# Designing a minibinder against a UBA domain-containing protein

The target is a UBA domain-containing protein from Oceanospirillaceae, possibly just one domain of it.

Target sequence: MDHNKLSTQLKQLLKQGYSKDEIRNLIIAPRAAVEQALCELQSQHNQQQQQARILRGQADFAISLRR

Starting binder sequence: SSEAEEIAREFVRLLREGDIDSLSTLHFNIISEYASDAEALEEIFRAILRRVEDGEIARALRRHFRNVLRIIRRRLAS

Backbone model:
């Protein structure tokens, strides 16, 4: 199974509002590949949330210096 | 319907050829296109099952399709 195709399919299902449990039942693919791809997508989301929080803090600090 | 029979023929052709990557893509497209019409989706799945000759494969697909329909119907009922 092409990992990039699988990741794209999983992203689309998540965007459509399916839960991870529903996705596991909706996709024909090796279970280990699905679990790995879901894990990687969660890690990407967590990293993006962390980066957004850091950038917001930097912006708020910069604004306070302009006074 | 003739659309359901056409889709089922392609699904089974890919299955017989062992083209699992194309099969996975077709399956995903079927669910995406028919997520709002559980009756049409069920018709497609029944058409597929009528064409699958291997009893072990047919049983596994029937279990899988039953689960898919349960998920789709639950979402449509909400």
């Amino acid at each position: 199974m092409d990992h990039n195709k699988l990741s794209t399919q999983l992203k689309q299902l998540l965007k459509q509002g399916y839960s991870k449990d529903e996705i596991r039942n909706l996709i024909i693919a090796p279970r280990a590949a699905v679990e790995q791809a879901l894990c990687e997508l969660q890690s990407q989301h967590n990293q993006q949330q962390q980066q957004a929080r850091i950038l917001r803090g930097q912006a708020d600090f910069a604004i306070s210096l302009r006074r | 319907s003739s659309e359901a029979e056409e889709i089922a023929r392609e699904f089974v052709r890919l299955l017989r050829e062992g083209d699992i990557d194309s099969l996975s893509t077709l399956h995903f497209n079927i669910i995406s296109e028919y997520a709002s019409d559980a009756e049409a989706l069920e018709e497609i799945f029944r058409a597929i099952l009528r064409r699958v000759e291997d009893g072990e494969i047919a049983r596994a697909l029937r279990r899988h399709f039953r689960n898919v329909l349960r998920i789709i119907r639950r979402r449509l009922a909400s």

All structures and outcomes described here are computed predictions, and none is an experimental measurement.

Round 1. What happens when H27Y+N67Y places tyrosines on helices 2 and 4 of the binder? Result: the variant underperforms the starting design in silico. Neither design settles into a reliable position on the target, so there are no contacts to explain the difference. The starting design remains the best so far.

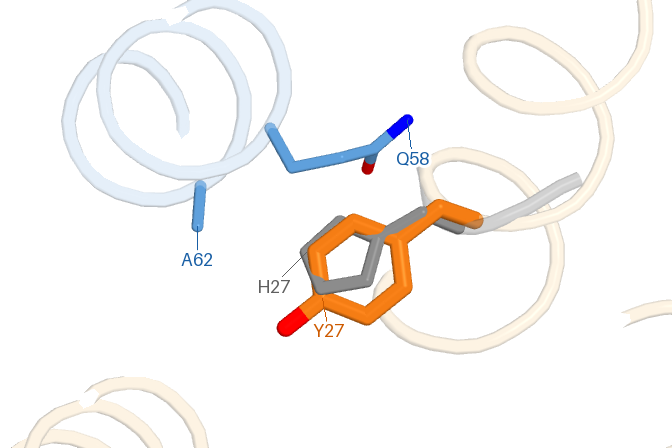
H27Y is shown with target Gln58 and Ala62, the old binder laid onto the new pose, with the old side chain gray, the new one orange and target residues blue. These views use one predicted model apiece and draw its polar contacts as dashes; the discussion ignores those that don't recur across predictions.

Round 2. How does H27I+I71T fare, making a site on helix 2 more hydrophobic and one on helix 4 more polar? Result: the calculation disfavors it relative to the start. The binder's placement is still uncertain, so the loss cannot be traced to a contact or to either mutation. Both are dropped.

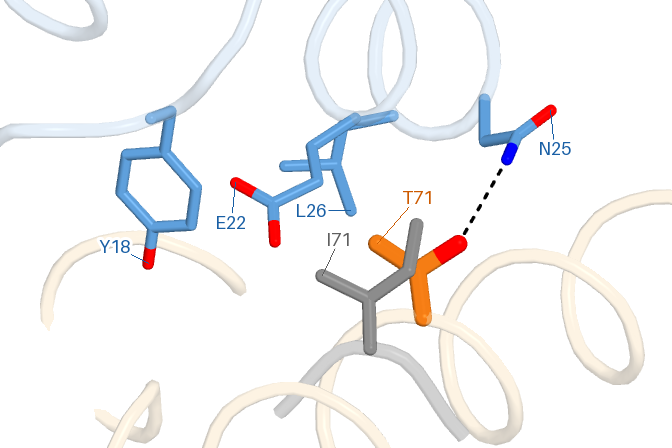
I71T is shown with target Tyr18, Glu22, Asn25 and Leu26.

Round 3. What does S32Q, a longer polar side chain on helix 2, do? Result: it outperforms the start in silico by a wide margin. The binder now has a well-defined pose, in which its Gln32 hydrogen-bonds to Gln12 and Gln16 on a target helix. Glutamine's amide can both donate and accept hydrogen bonds, and it plausibly reaches partners too distant for serine. S32Q is carried forward.

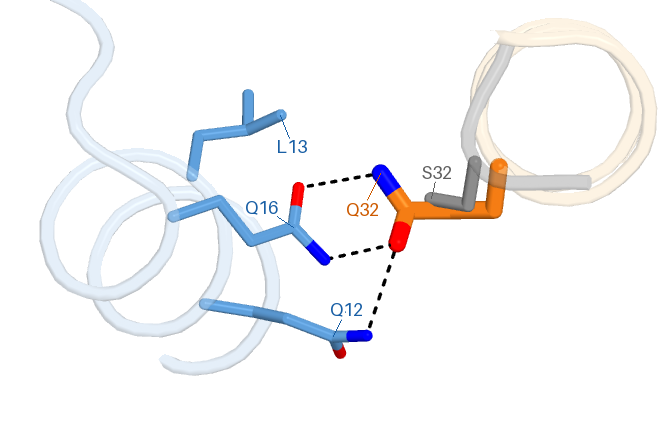
S32Q appears with target Gln12, Leu13 and Gln16.

Round 4. What follows from H27V+V68Y, a smaller side chain on helix 2 and a larger one on helix 4? Result: the pair is strongly disfavored by the calculation against the best design so far. Beforehand, binder His27 hydrogen-bonds to the backbone of target Leu26 and rests against target Ile28, while binder Val68 touches that same leucine. Afterward, no dependable pose remains. Valine's side chain cannot make the hydrogen bond, and tyrosine may crowd the leucine, but these effects cannot be separated.

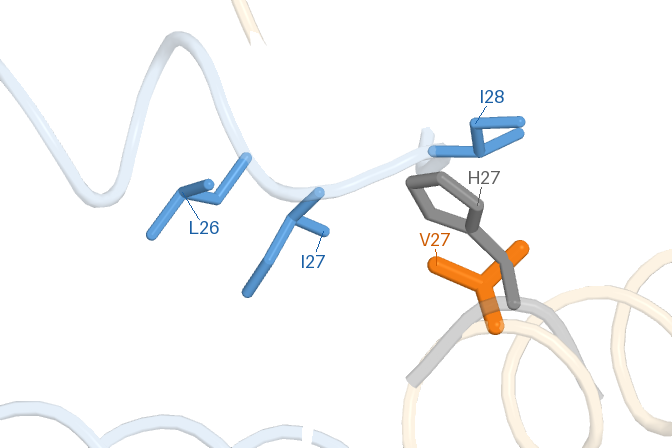
H27V is shown with target Leu26, Ile27 and Ile28, the variant laid onto the earlier design's pose.

Round 5. Does reversing a charge on helix 1 with E6R matter? Result: the calculation rates it about level with the best design so far. Neither glutamate nor arginine here keeps in contact with the target, which fits the outcome. Binder Ser24 gains a contact with target Met1 without evident benefit, and the mutation is not kept.

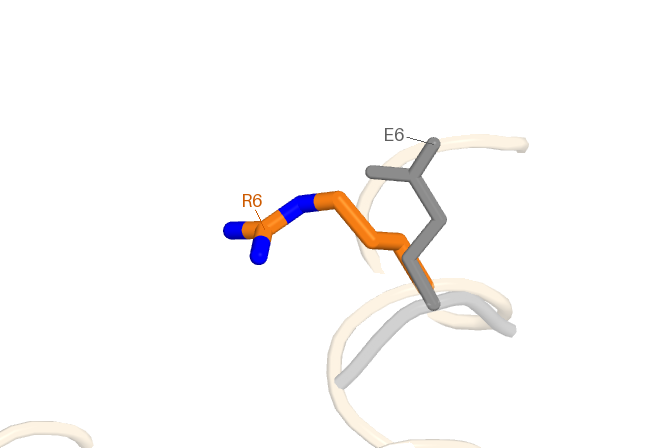
E6R is shown with no target residue near enough to draw.

Round 6. What about D21S, which removes a negative charge from helix 2? Result: performance in silico is essentially unchanged. Binder Asp21 lies against target Met1, whereas serine only grazes target Met1 and Asp2. Meanwhile binder Ser24 picks up contact with that methionine, perhaps making up the difference. The binder keeps Asp21.

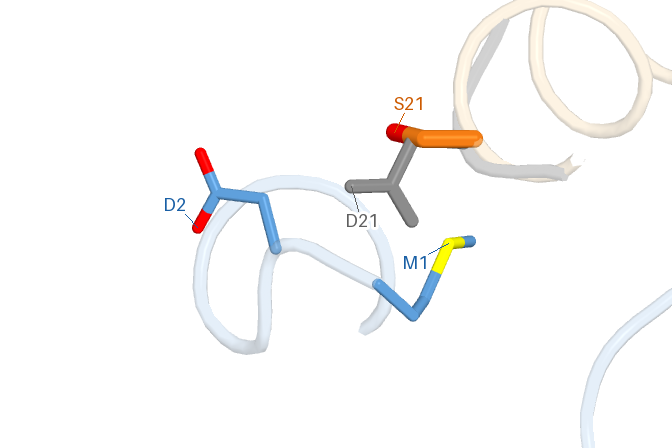
D21S appears with target Met1 and Asp2.

Round 7. How does the design respond to D21L+F28T, both on helix 2? Result: it heavily underperforms the best design so far in silico. Binder Asp21 touches target Met1, and binder Phe28 lies across target Gln9, Gln12 and Leu13, but with both replaced the placement becomes uncertain. Threonine probably cannot cover the helical surface that the ring does, although the new leucine may also contribute.

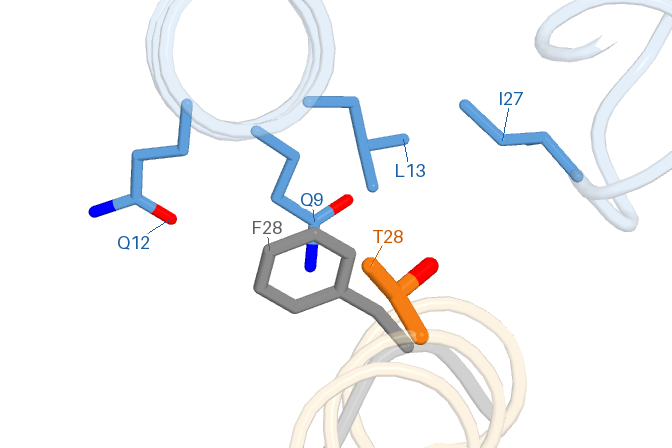
F28T is shown with target Gln9, Gln12, Leu13 and Ile27.

Round 8. What comes of L61M+V68I, two hydrophobic exchanges on helix 4? Result: the calculation disfavors the pair. Binder Leu61 only brushes target Ile28, and methionine makes no lasting contact, while binder Ile68 meets target Leu26 as valine does. Elsewhere binder Thr25 gains a hydrogen bond to target Lys5, but binder Phe11, Asp21 and His64 lose their packing against target Ile28, Met1 and Leu26, respectively. This suggests a shift in how the binder sits, and neither mutation is kept.

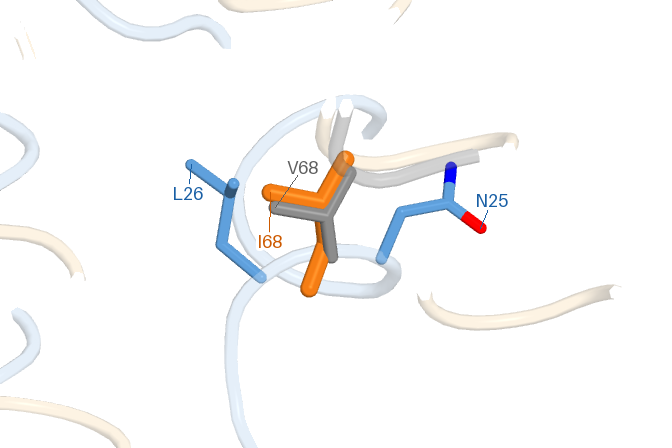
V68I appears with target Asn25 and Leu26.

Round 9. Does I71L, which moves a side-chain branch on helix 4, make a difference? Result: it underperforms the best design so far in silico. Both isomers nestle against target Tyr18, Glu22 and Leu26, although binder Phe11 loses touch with target Ile28. The local contacts do not explain the drop, but isoleucine's shape may fit this patch more closely.

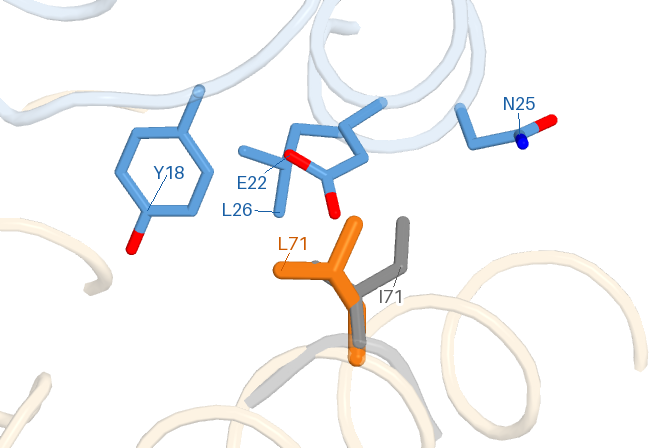
I71L is shown with target Tyr18, Glu22, Asn25 and Leu26.

Round 10. What does H27L do as a lone mutation on helix 2? Result: it is disfavored by the calculation. Leucine preserves the contact with target Ile28 but gives up histidine's hydrogen bond to the backbone of target Leu26. Binder Phe11 and Ile31 also part from target Ile28 and Leu26, respectively, and binder Gln32 loses its bond to target Gln12. The target backbone here seems to need a polar partner, so binder His27 stays.

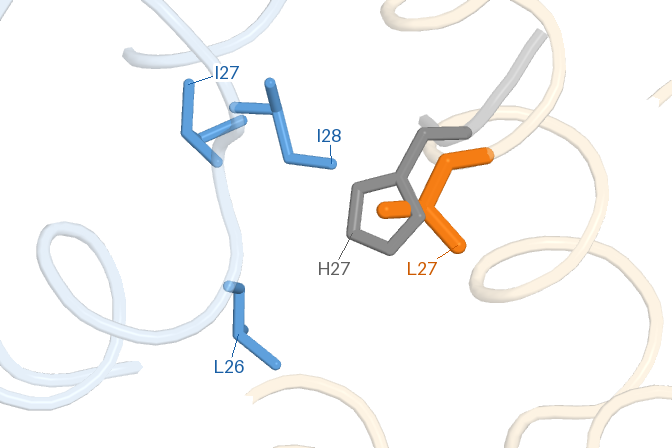
H27L appears with target Leu26, Ile27 and Ile28.

Round 11. What happens when F28R+H64D puts a positive charge on helix 2 and a negative one on helix 4? Result: the variant underperforms the best design so far by a large margin in silico. It has no reliable pose. The mutations remove both the ring that covers target Gln9, Gln12 and Leu13 and the histidine that hydrogen-bonds to the backbone of target Asn25 while touching target Leu26 and Ile28. Burying charges against these partly hydrophobic surfaces is probably costly, though either mutation could dominate.

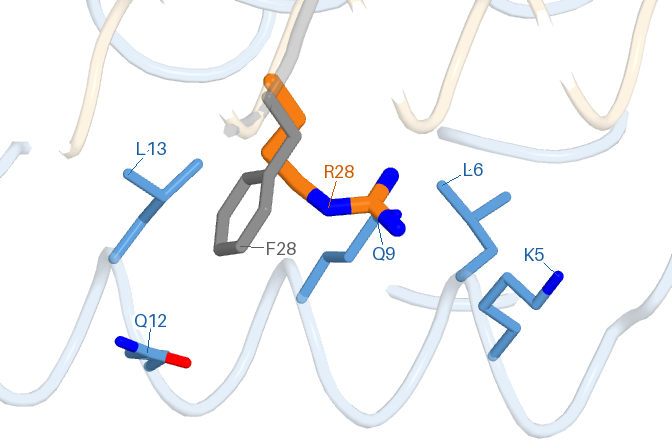
F28R is shown with target Lys5, Leu6, Gln9, Gln12 and Leu13, the variant laid onto the earlier design's pose.

Round 12. How does D21E+H27N fare, lengthening an acid and swapping a ring for an amide on helix 2? Result: the calculation strongly favors it over the best design so far. Binder Glu21 keeps the contact with target Met1 and adds a salt bridge to target Lys5, though it also touches the like-charged target Asp2. Binder Asn27, like histidine, hydrogen-bonds to the backbone of target Leu26 and rests against target Ile28. Binder Phe11 loses its contact with that isoleucine, and binder Gln32 its bond to target Gln12. The salt bridge is a plausible source of the gain, but neither mutation is tested alone. Both are carried forward with S32Q.

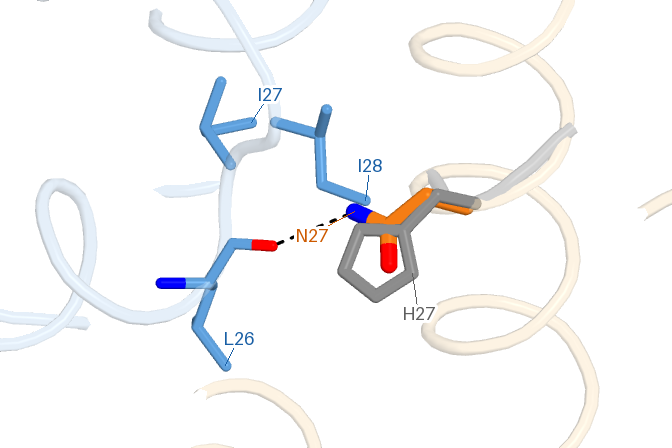
H27N appears with target Leu26, Ile27 and Ile28.

Round 13. What follows from F28I+H64W, taking a ring off helix 2 and enlarging one on helix 4? Result: against the new best design so far, it underperforms sharply in silico. The defined pose disappears, with binder Phe28 no longer there to cover the target helix or binder His64 to engage the backbone of target Asn25. Isoleucine may offer too little surface, tryptophan may be too bulky, or both.

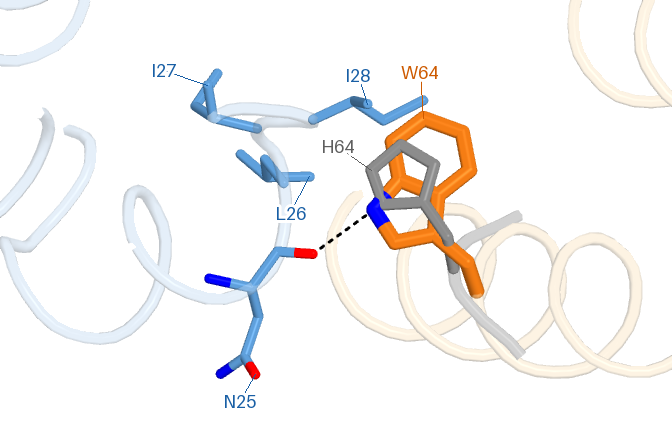
H64W is shown with target Asn25, Leu26, Ile27 and Ile28.

Round 14. What does F28K do by itself on helix 2? Result: the calculation strongly disfavors it. Lysine still lies against target Gln9 and Leu13, and it hydrogen-bonds to target Gln12. Binder Ser24 gains a hydrogen bond to target Gln9, binder Arg75 gains one to the backbone of target Gly17, and binder Gln32 meets target Gln16. These additions do not compensate. A flexible, charged chain appears to be a poor substitute for a broad, nonpolar ring, in line with the earlier pairs that replace binder Phe28.

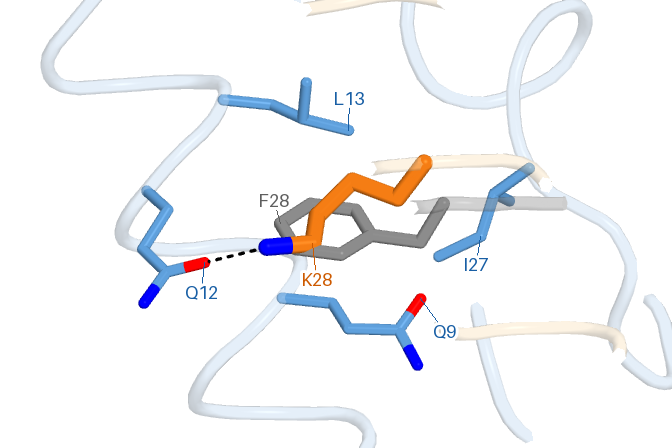
F28K appears with target Gln9, Gln12, Leu13 and Ile27.

Round 15. How about S24Q+I71V, longer on helix 2 and shorter on helix 4? Result: this pair underperforms the best design so far in silico. Binder Ser24 hydrogen-bonds to the backbone of target Ile28, whereas glutamine bonds to target Gln9 and touches target Met1 and Ile28. Binder Val71 keeps isoleucine's partners. Binder Arg75 gains a bond to the backbone of target Gly17, and binder Glu21 loses its packing against target Asp2. The cost could lie in serine's lost backbone bond or in valine's smaller surface.

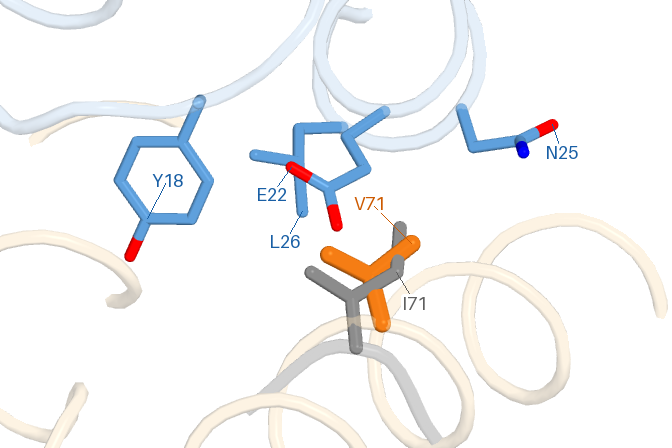
I71V is shown with target Tyr18, Glu22, Asn25 and Leu26.

Round 16. What is the effect of R16L+H64Y, on helices 1 and 4? Result: the calculation disfavors the combination. Binder position 16 makes no persistent target contact with either side chain. Binder Tyr64 still meets target Leu26 and Ile28, but its hydrogen bond goes to the backbone of Leu26 instead of Asn25, and binder Phe11 and Leu23 gain contact with target Ile28. The relocated bond may suit the site less well, though an effect of losing the arginine cannot be excluded.

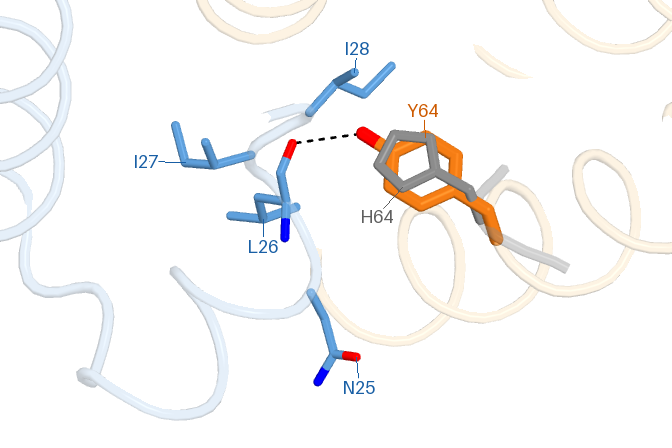
H64Y appears with target Asn25, Leu26, Ile27 and Ile28.

Round 17. What happens with S24Q+F28V, one turn apart on helix 2? Result: it greatly underperforms the best design so far in silico. Binder Ser24 and Phe28 engage the backbone of target Ile28 and the helix around target Gln12, respectively, and without them the binder cannot be placed with confidence. Since the pose survives S24Q in round 15, shrinking the ring to valine is the likelier cause.

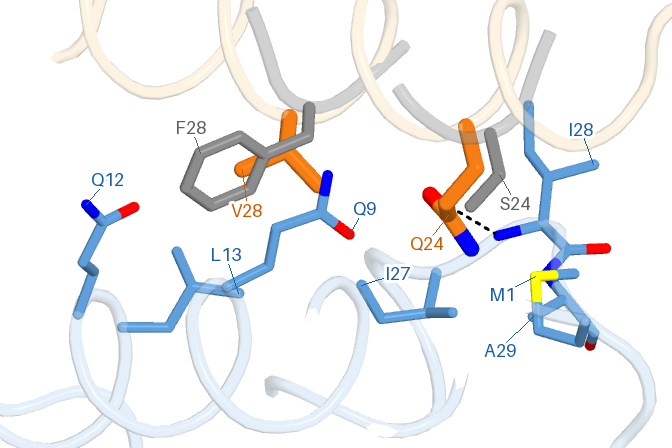
S24Q+F28V is shown with target Met1, Gln9, Gln12, Leu13, Ile27, Ile28 and Ala29.

Round 18. Does E56R, a charge reversal on helix 4, change anything? Result: it roughly matches the best design so far in the calculation. Neither side chain has a sustained contact with the target, so this charge seems to matter little to the interface. The mutation is not kept.

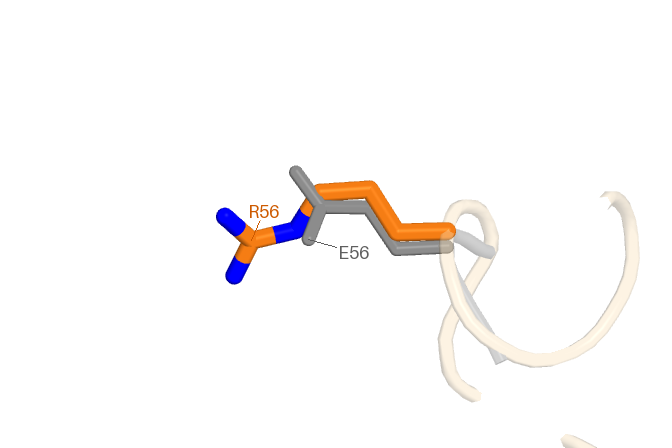
E56R is shown with no target residue close enough to draw.

The best design overall is S32Q+D21E+H27N from round 12, which far outperforms the start in silico.

Final binder sequence: SSEAEEIAREFVRLLREGDIESLSTLNFNIIQEYASDAEALEEIFRAILRRVEDGEIARALRRHFRNVLRIIRRRLAS

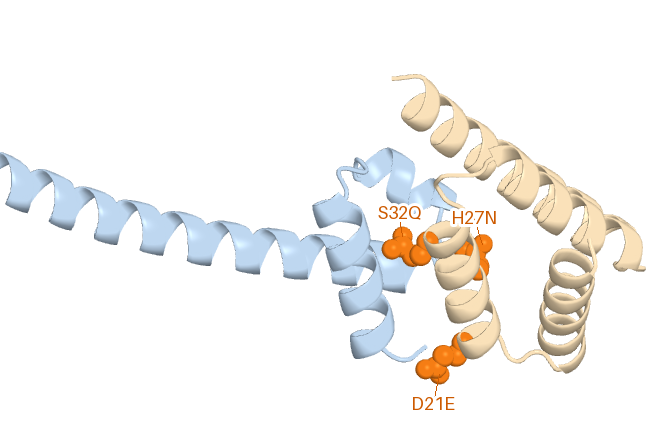
The whole final complex is shown with the target pale blue, the binder pale orange and the side chains that differ from the start as orange spheres.

The predictions favor a binder that meets this target with helices 2 and 4. On helix 2, they favor the aromatic Phe28 against target Gln9, Gln12 and Leu13, and compact polar side chains, Ser24 and Asn27, bonding to the backbone of target Ile28 and Leu26. The longer acid at binder position 21 reaches target Lys5, although its benefit is seen only together with binder Asn27. Glutamine is favored over serine at binder position 32, where it first establishes the pose, even though it is not among the final design's steady contacts.

On helix 4, the favored design uses His64 to bond to the backbone of target Asn25, Asn67 to touch that same residue, and Arg75 to engage target Tyr18 and the backbone of target Gln16. Binder Val68 and Ile71 join Ile31 from helix 2 in a hydrophobic cluster around target Leu26, where even I71L is disfavored.

The predictions argue against replacing binder Phe28 with smaller or charged residues, making position 27 hydrophobic and, on the evidence of paired mutations only, altering binder Ser24, His64 or Val68. Charge reversals away from the interface change little, and new contacts elsewhere do not reliably make up for losing a side chain that fits.